User: The target is a plasmid stabilization system protein from Candidatus Gottesmanbacteria: MFRIVLRNNAKKFLQKLSRDQYLRFSTALHKLSVDPTGGDVKKLRGDLPGAYRLRVGKWRVLFIRKDDERCIDIITIEKRGDIY

The starting antibody Fv, with each chain (H: heavy, L: light) numbered sequentially, is: VH: QVQLVQSGAEVKKPGASVKVSCKASGYTFTEYEYSWVRQAPGQGIEWMGWITDLLSRSNYAQKVQGRVTMTTDRSTSTAYMDLRSLRSDDTAVYYCARSRVVPDEGSDDYSGLDVWGQGTTVTVSS VL: DVVMTQSPLSLPVTLGQPASISCRSSQSLVNSSGTIQLNWFQQRPGQSPRRLIYKVSNRSSGVPDRFSGSGSGTDFTLKISRVEAEDVGFYYCMQSVNHPFTFGGGTKVEIK

The two are predicted to dock like this:
Amino acid sequence: MFRIVLRNNAKKFLQKLSRDQYLRFSTALHKLSVDPTGGDVKKLRGDLPGAYRLRVGKWRVLFIRKDDERCIDIITIEKRGDIY
Amino acid sequence: QVQLVQSGAEVKKPGASVKVSCKASGYTFTEYEYSWVRQAPGQGIEWMGWITDLLSRSNYAQKVQGRVTMTTDRSTSTAYMDLRSLRSDDTAVYYCARSRVVPDEGSDDYSGLDVWGQGTTVTVSS
Amino acid sequence: DVVMTQSPLSLPVTLGQPASISCRSSQSLVNSSGTIQLNWFQQRPGQSPRRLIYKVSNRSSGVPDRFSGSGSGTDFTLKISRVEAEDVGFYYCMQSVNHPFTFGGGTKVEIK
Repeated sequence: MFRIVLRNNAKKFLQKLSRDQYLRFSTALHKLSVDPTGGDVKKLRGDLPGAYRLRVGKWRVLFIRKDDERCIDIITIEKRGDIY
Repeated sequence: QVQLVQSGAEVKKPGASVKVSCKASGYTFTEYEYSWVRQAPGQGIEWMGWITDLLSRSNYAQKVQGRVTMTTDRSTSTAYMDLRSLRSDDTAVYYCARSRVVPDEGSDDYSGLDVWGQGTTVTVSS
Repeated sequence: DVVMTQSPLSLPVTLGQPASISCRSSQSLVNSSGTIQLNWFQQRPGQSPRRLIYKVSNRSSGVPDRFSGSGSGTDFTLKISRVEAEDVGFYYCMQSVNHPFTFGGGTKVEIK
């Protein structure tokens, strides 16, 4: 399994969720930790190498995949349409 | 064979610390969150906090905020609760219990606390 | 925090007779998926709690069918159709809509 690391903005987002929403994200992040290409994942084409987004409902989870460390670095979770 | 086995009873003096372990077996440790509750003699159940291994996150009840640390060790499938600066009113039986946080195909049971440890008696006295 | 209120606090029962325990929540226990997150636990003397009922009326594995749960809105009931000696102990309702999970104050069931 890949290790999940949460940056501060992602931590704050997850802290405020209802239990239902928390379970939804916990499910999605668990699937990501088992298979980083699983779920609604898309590679981002920009200046940020190794960047991906995972869709969870109306939200996008922006992450860096670090295969050599077997780590998924969660940068932020934002509403769709405004994530860089 | 699903079970949670807790560490043994503890007798402590005020001001000391206690660390209770909760070892999981018979299931995938990382698919669950672990709650800690306590029950003072003759009292109801008081929720203390929870932790997930997957997200390395914990959340504590306000009454124990600042005195408690909850951790997990994935390699041993064990959850821990460390309560510091013990007071006589911390005398209680401490329980761990699990709640599924990852979907299991065909299951409708995400309501939590489906399996409990046997409890750990912590006595704080001079 | 969601307040859970149980009644009665003490329930003396005759072996073989039915028993009923009430639980009321301070707010709706319906989650965003439309399920009601009300659970019941049994604690026999000297034992850890065990879950009897989840989602109002679903029996957990290994729980005898003499235990049943019902309710809607904020009012819920646990029934034991015929009380047996092994049913002595404390019973707690609990909501799991949001953290912190909160418990009712408990109901002591004892044989009179």

Model: All structures here, and all verdicts on whether binding rises, falls or holds, come from computation rather than measurement.

User: What does H:N59→L + L:S32→G do? H:N59 has no steady target contact, while L:S32 in CDR-L1 hydrogen-bonds to the target's D20 through both backbone and side chain.

Model: Computed binding is about the same, so the starting design remains the parent. H:L59 also makes no steady contact. L:G32 keeps the backbone bond to D20, which suggests the serine hydroxyl is dispensable.

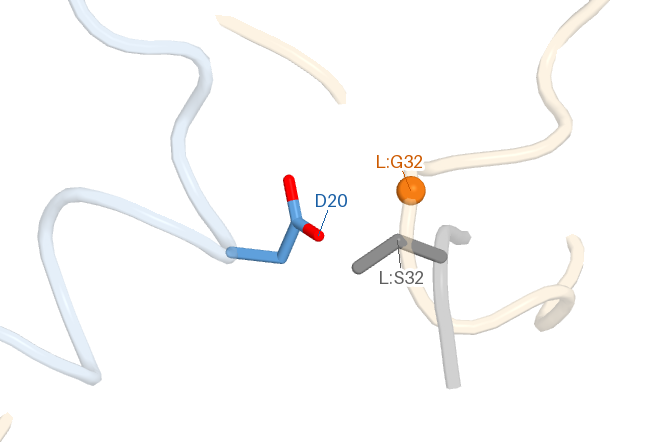
L:S32→G beside D20, with the old side chain gray, the new one orange and target residues blue. These views use one predicted model apiece and draw its polar contacts as dashes; the text follows the consensus of the predictions, so the two can differ.

User: How about H:R57→Q + H:V101→L? H:R57 in CDR-H2 bonds to the L14 backbone and rests on Q15. H:V101 in CDR-H3 touches L23 and bonds to S26 through its backbone.

Model: This candidate is predicted to bind much more tightly and becomes the parent. H:Q57 lies against L6 and Y22, hydrogen-bonding to Y22 and the K11 backbone. H:L101 keeps the S26 bond and packs against Y22 and S26, while H:L55 gains I4 and S26. Closer packing around Y22 probably helps, though neither edit can be credited alone.

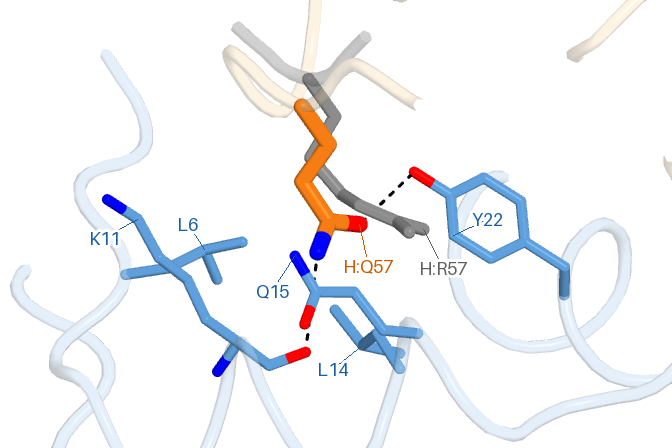
H:R57→Q with L6, K11, L14, Q15 and Y22.

User: And H:L54→G + H:S111→L? H:L54 in CDR-H2 leans on H30, and H:S111 in CDR-H3 grazes R19.

Model: Computed binding goes down sharply, and the parent stays. No reliable pose emerges, so the new contacts are unknown. Glycine may strip away useful packing and loosen the loop, or leucine may crowd R19.

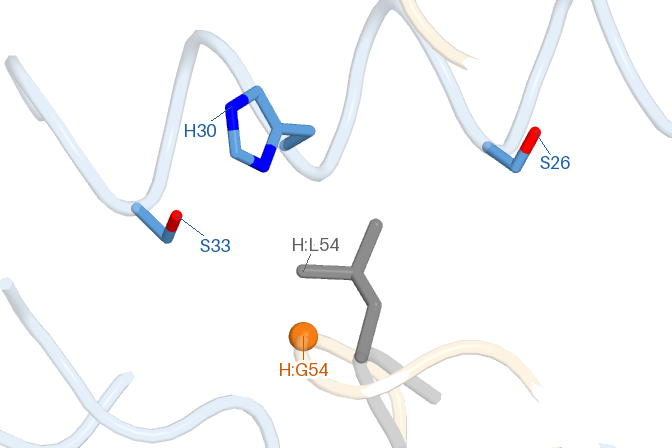
H:L54→G with S26, H30 and S33.

User: What about H:L101→I + H:G112→D? H:L101 sits against Y22 and S26, and H:G112 only brushes R19.

Model: Expected affinity hardly moves, and neither edit is kept. H:I101 retains S26 but trades Y22 for L23. H:D112 forms a salt bridge with R19, while H:Y110 loses its bond there and packing on Y22 and T27 thins elsewhere. Gains and losses may cancel.

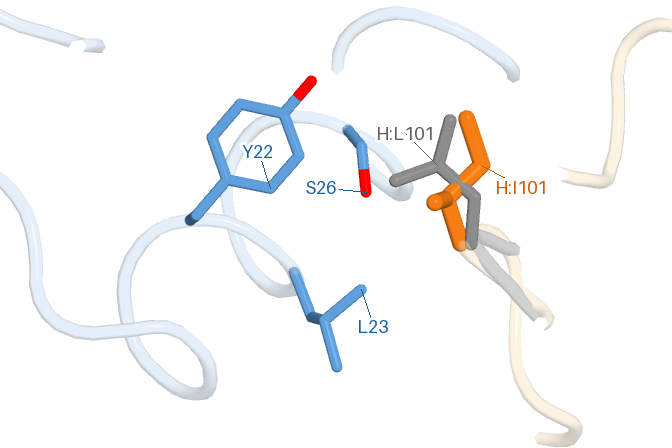
H:L101→I with Y22, L23 and S26.

User: Suppose the edits are H:L101→S + L:F101→M. The leucine contacts Y22 and S26, and L:F101 in CDR-L3 lies against R19.

Model: The pair is predicted to bind more weakly and is dropped. L:M101 still packs on R19, but H:S101 keeps only the backbone bond to S26, and H:Q57 lets go of Y22. Serine is probably too small and polar to cover this face of the target helix, although the methionine may contribute to the loss.

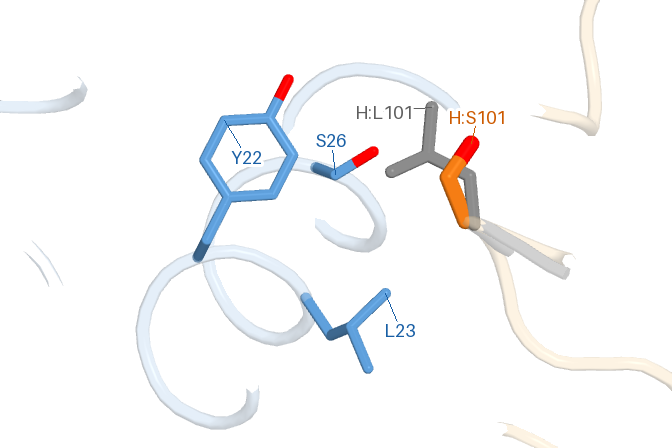
H:L101→S with Y22, L23 and S26.

User: What happens with H:P103→F + H:S111→T? In CDR-H3, the proline rests on T27 and the serine just reaches R19.

Model: These edits are expected to enhance affinity, and both enter the parent. H:F103 spreads over L23 and T27 and adds a backbone hydrogen bond to T27, plausibly helped by the amide hydrogen that proline lacks. H:E31 also gains H30, and H:V102 gains T27. H:T111 still only grazes R19, so phenylalanine looks the likelier contributor, though it is not tested alone.

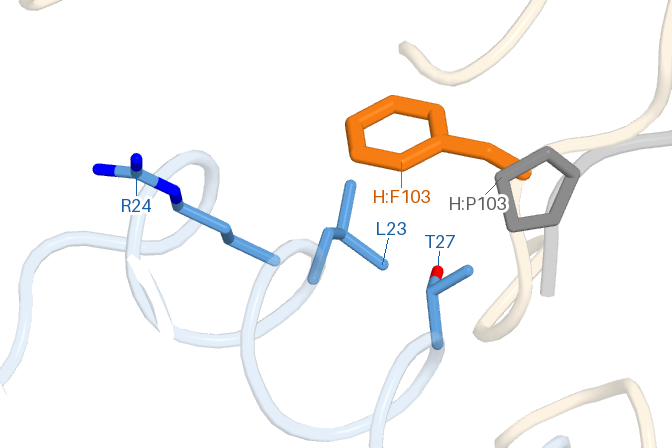
H:P103→F with L23, R24 and T27.

User: How does H:Y110→E + L:H99→Y fare? H:Y110 bonds to R19 through its backbone, and L:H99 in CDR-L3 scarcely meets that arginine.

Model: Computed binding holds level, leaving the parent unchanged. L:Y99 packs against R19 and hydrogen-bonds to it, but H:E110 finds no steady partner despite its complementary charge. The backbone of H:T111 picks up R19 as that of H:R100 releases it, so the contacts seem mostly redistributed.

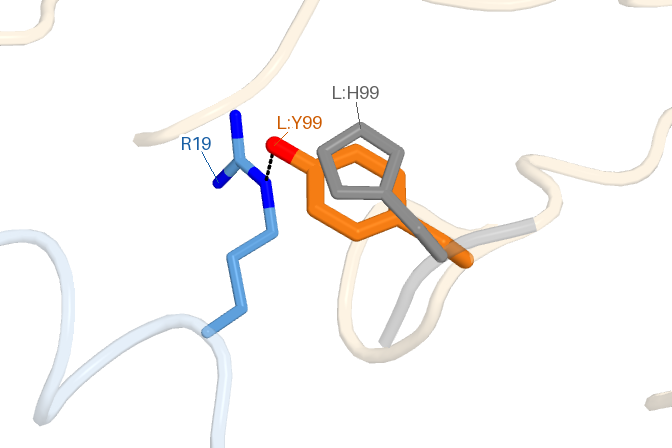
L:H99→Y beside R19.

User: Consider H:S99→W + L:S33→H. H:S99 in CDR-H3 is in faint contact with R19, and the L:S33 backbone bonds to D20.

Model: A large drop in affinity is predicted, so the parent stands. H:W99 packs on R19, and L:H33 packs on D20 without the former bond. H:L54 and H:L55 lose S26, and H:Q57 loses its packing on Y22. The added bulk may shift the antibody and pull CDR-H2 off the helix.

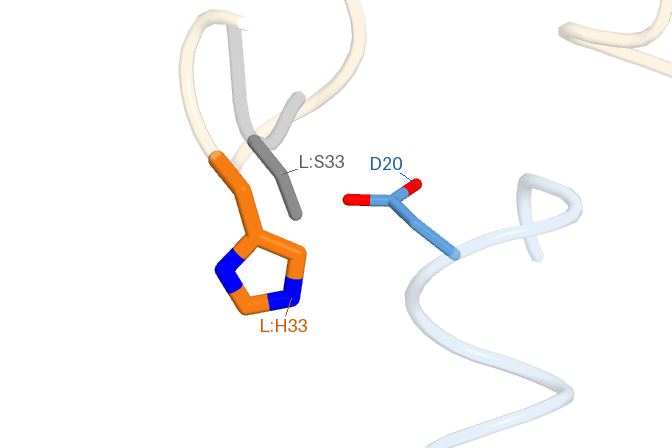
L:S33→H beside D20.

User: What of H:L54→A + H:S58→N? H:L54 now covers S26 and H30, while H:S58 skims Q15.

Model: Computed binding goes down, and the candidate is set aside. H:A54 hardly reaches I4 and H30, and H:N58 still only skims Q15. Despite new contacts from H:T30 and H:S56, both H:L55 and H:Q57 lose packing on Y22. Together with the glycine candidate, this suggests H:54 needs a substantial side chain.

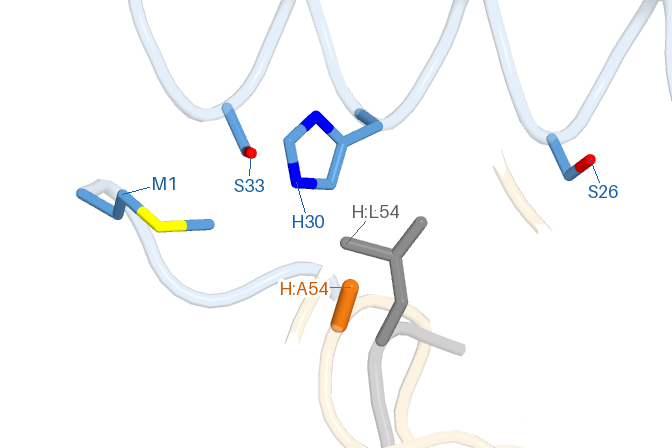
H:L54→A with M1, S26, H30 and S33.

User: And H:E31→W + H:L101→N? H:E31 in CDR-H1 rests against H30, and H:L101 against Y22 and S26.

Model: This is expected to reduce affinity greatly, so neither edit carries forward. The complex has no dependable pose. A polar asparagine may suit H:101 poorly, as serine seems to, but tryptophan could also be too large beside H30.

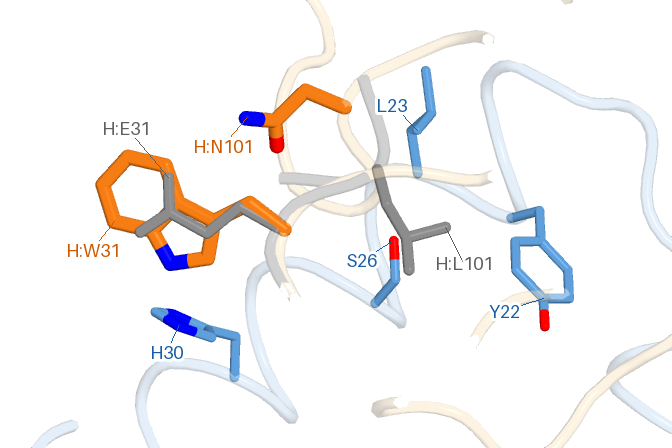
H:L101→N + H:E31→W overlaid on the parent's pose, with Y22, L23, S26 and H30.

User: What comes of H:E33→D + L:S32→Y? H:E33 in CDR-H1 forms a salt bridge with R19, and L:S32 hydrogen-bonds to D20 and Q21.

Model: The candidate is predicted to bind far more weakly, with no trustworthy pose, and the parent is retained. Aspartate keeps the charge but may fall short of R19. Since glycine is tolerated at L:32, any harm from tyrosine more likely reflects its bulk than the loss of serine's bonds.

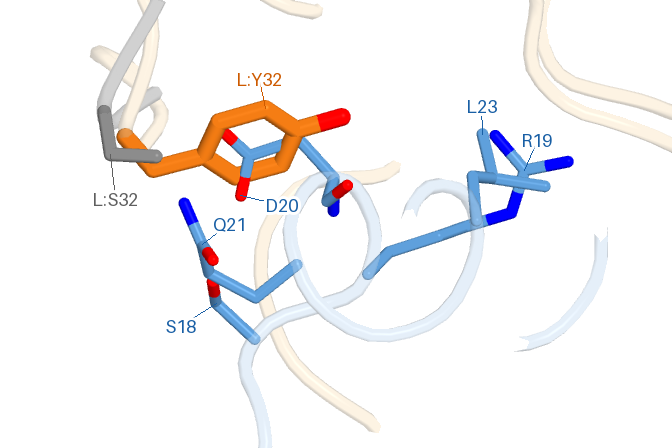
L:S32→Y overlaid on the parent's pose, with S18, R19, D20, Q21 and L23.

User: How about H:Y110→I + L:V97→L? Both original residues, in CDR-H3 and CDR-L3, bond to R19 through their backbones.

Model: Predicted affinity is essentially unchanged, as is the parent. H:I110 preserves its bond, which needs no particular side chain, while L:L97 only brushes R19. H:T111 gains a backbone bond to R19 and the H:E33 salt bridge disappears, so that bridge may not be essential.

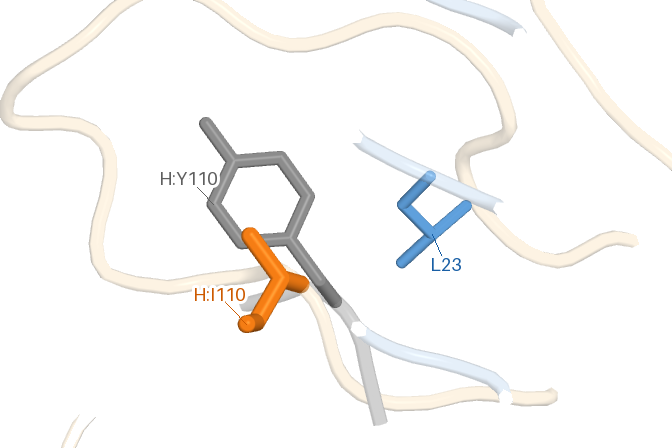
H:Y110→I near L23.

User: What does H:S58→T + H:L101→R do? The serine is at the fringe of Q15, and the leucine packs against Y22 and S26.

Model: Computed binding goes down steeply, and the edits are discarded. H:T58 remains marginal. H:R101 hydrogen-bonds to S26 and H30 but gives up leucine's packing, while H:L54 loses S26 and H:E31 loses H30. Polar bonds apparently cannot replace nonpolar packing here, in line with the serine and asparagine candidates.

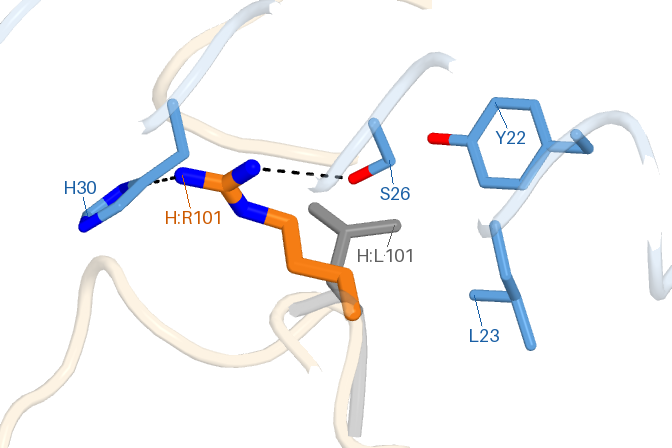
H:L101→R with Y22, L23, S26 and H30.

User: And H:F103→Y + L:S33→D? H:F103 lies over L23 and T27 with a backbone bond to T27, and the L:S33 backbone bonds to D20.

Model: Affinity is expected to stay about level, so the parent remains. Both backbone bonds survive, but H:Y103 loses the ring packing and L:D33 puts a negative charge near D20. New contacts from H:Q57 to K11 and H:T111 to R19 might compensate, but the contacts do not clearly explain this tolerance.

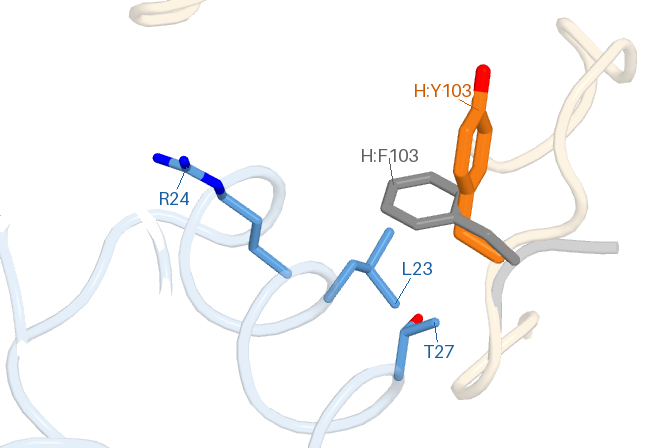
H:F103→Y with L23, R24 and T27.

User: What about H:T30→I + H:T52→E? H:T30 in CDR-H1 grazes M1 and H30, and H:T52 in CDR-H2 now only grazes Y22.

Model: The pair is predicted to bind more tightly and becomes the parent. H:I30 packs against M1, and H:E52 hydrogen-bonds to Y22, while H:Q57 gives up its bonds to Y22 and K11. L:S96 and L:N98 gain bonds to R19 as H:R100 loses one. A greasier neighbor for methionine and a longer acceptor for the tyrosine hydroxyl could each help.

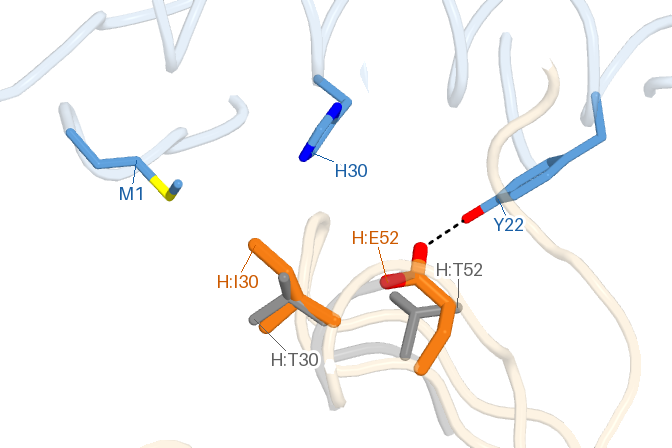
H:T30→I + H:T52→E with M1, Y22 and H30.

User: Which design is best overall?

Model: That latest parent, which has a confidently modelled interface and is predicted to bind far more tightly than the start. It carries H:T30→I + H:T52→E + H:R57→Q + H:V101→L + H:P103→F + H:S111→T, with the light chain unchanged.

Its sequence is: VH: QVQLVQSGAEVKKPGASVKVSCKASGYTFIEYEYSWVRQAPGQGIEWMGWIEDLLSQSNYAQKVQGRVTMTTDRSTSTAYMDLRSLRSDDTAVYYCARSRLVFDEGSDDYTGLDVWGQGTTVTVSS VL: DVVMTQSPLSLPVTLGQPASISCRSSQSLVNSSGTIQLNWFQQRPGQSPRRLIYKVSNRSSGVPDRFSGSGSGTDFTLKISRVEAEDVGFYYCMQSVNHPFTFGGGTKVEIK

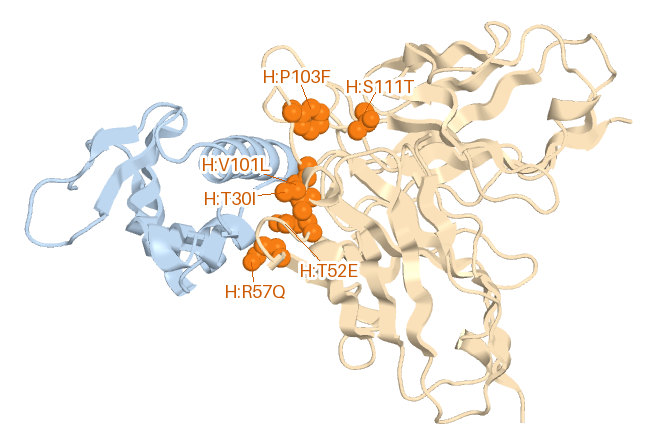
The final complex, with the target pale blue, the binder pale orange and side chains that differ from the start as orange spheres.

User: What does this target want from a binder?

Model: The predictions favor nonpolar cover along the target helix from Y22 to H30. That means leucine or isoleucine at H:101, leucine at H:54 and an aromatic ring at H:103, supported by backbone bonds to S26 and T27. H:W50 and H:L55 pack around Y22, joined by glutamine at H:57 and a hydrogen-bonding glutamate at H:52, while isoleucine at H:30 covers M1.

R19 and D20 are held largely by backbone bonds from CDR-H3, CDR-L1 and CDR-L3, along with the H:E33 salt bridge and packing from L:F101. Small residues seem to suit L:32, L:33, H:99 and H:111, whereas H:110 accepts varied side chains. Candidates offering R19 new side-chain partners show no predicted net gain.

Since every edit comes paired, these preferences are inferences. The predictions favor avoiding polar or charged residues at H:101, a shrunken H:54, and bulky substitutions at the small positions around R19 and D20.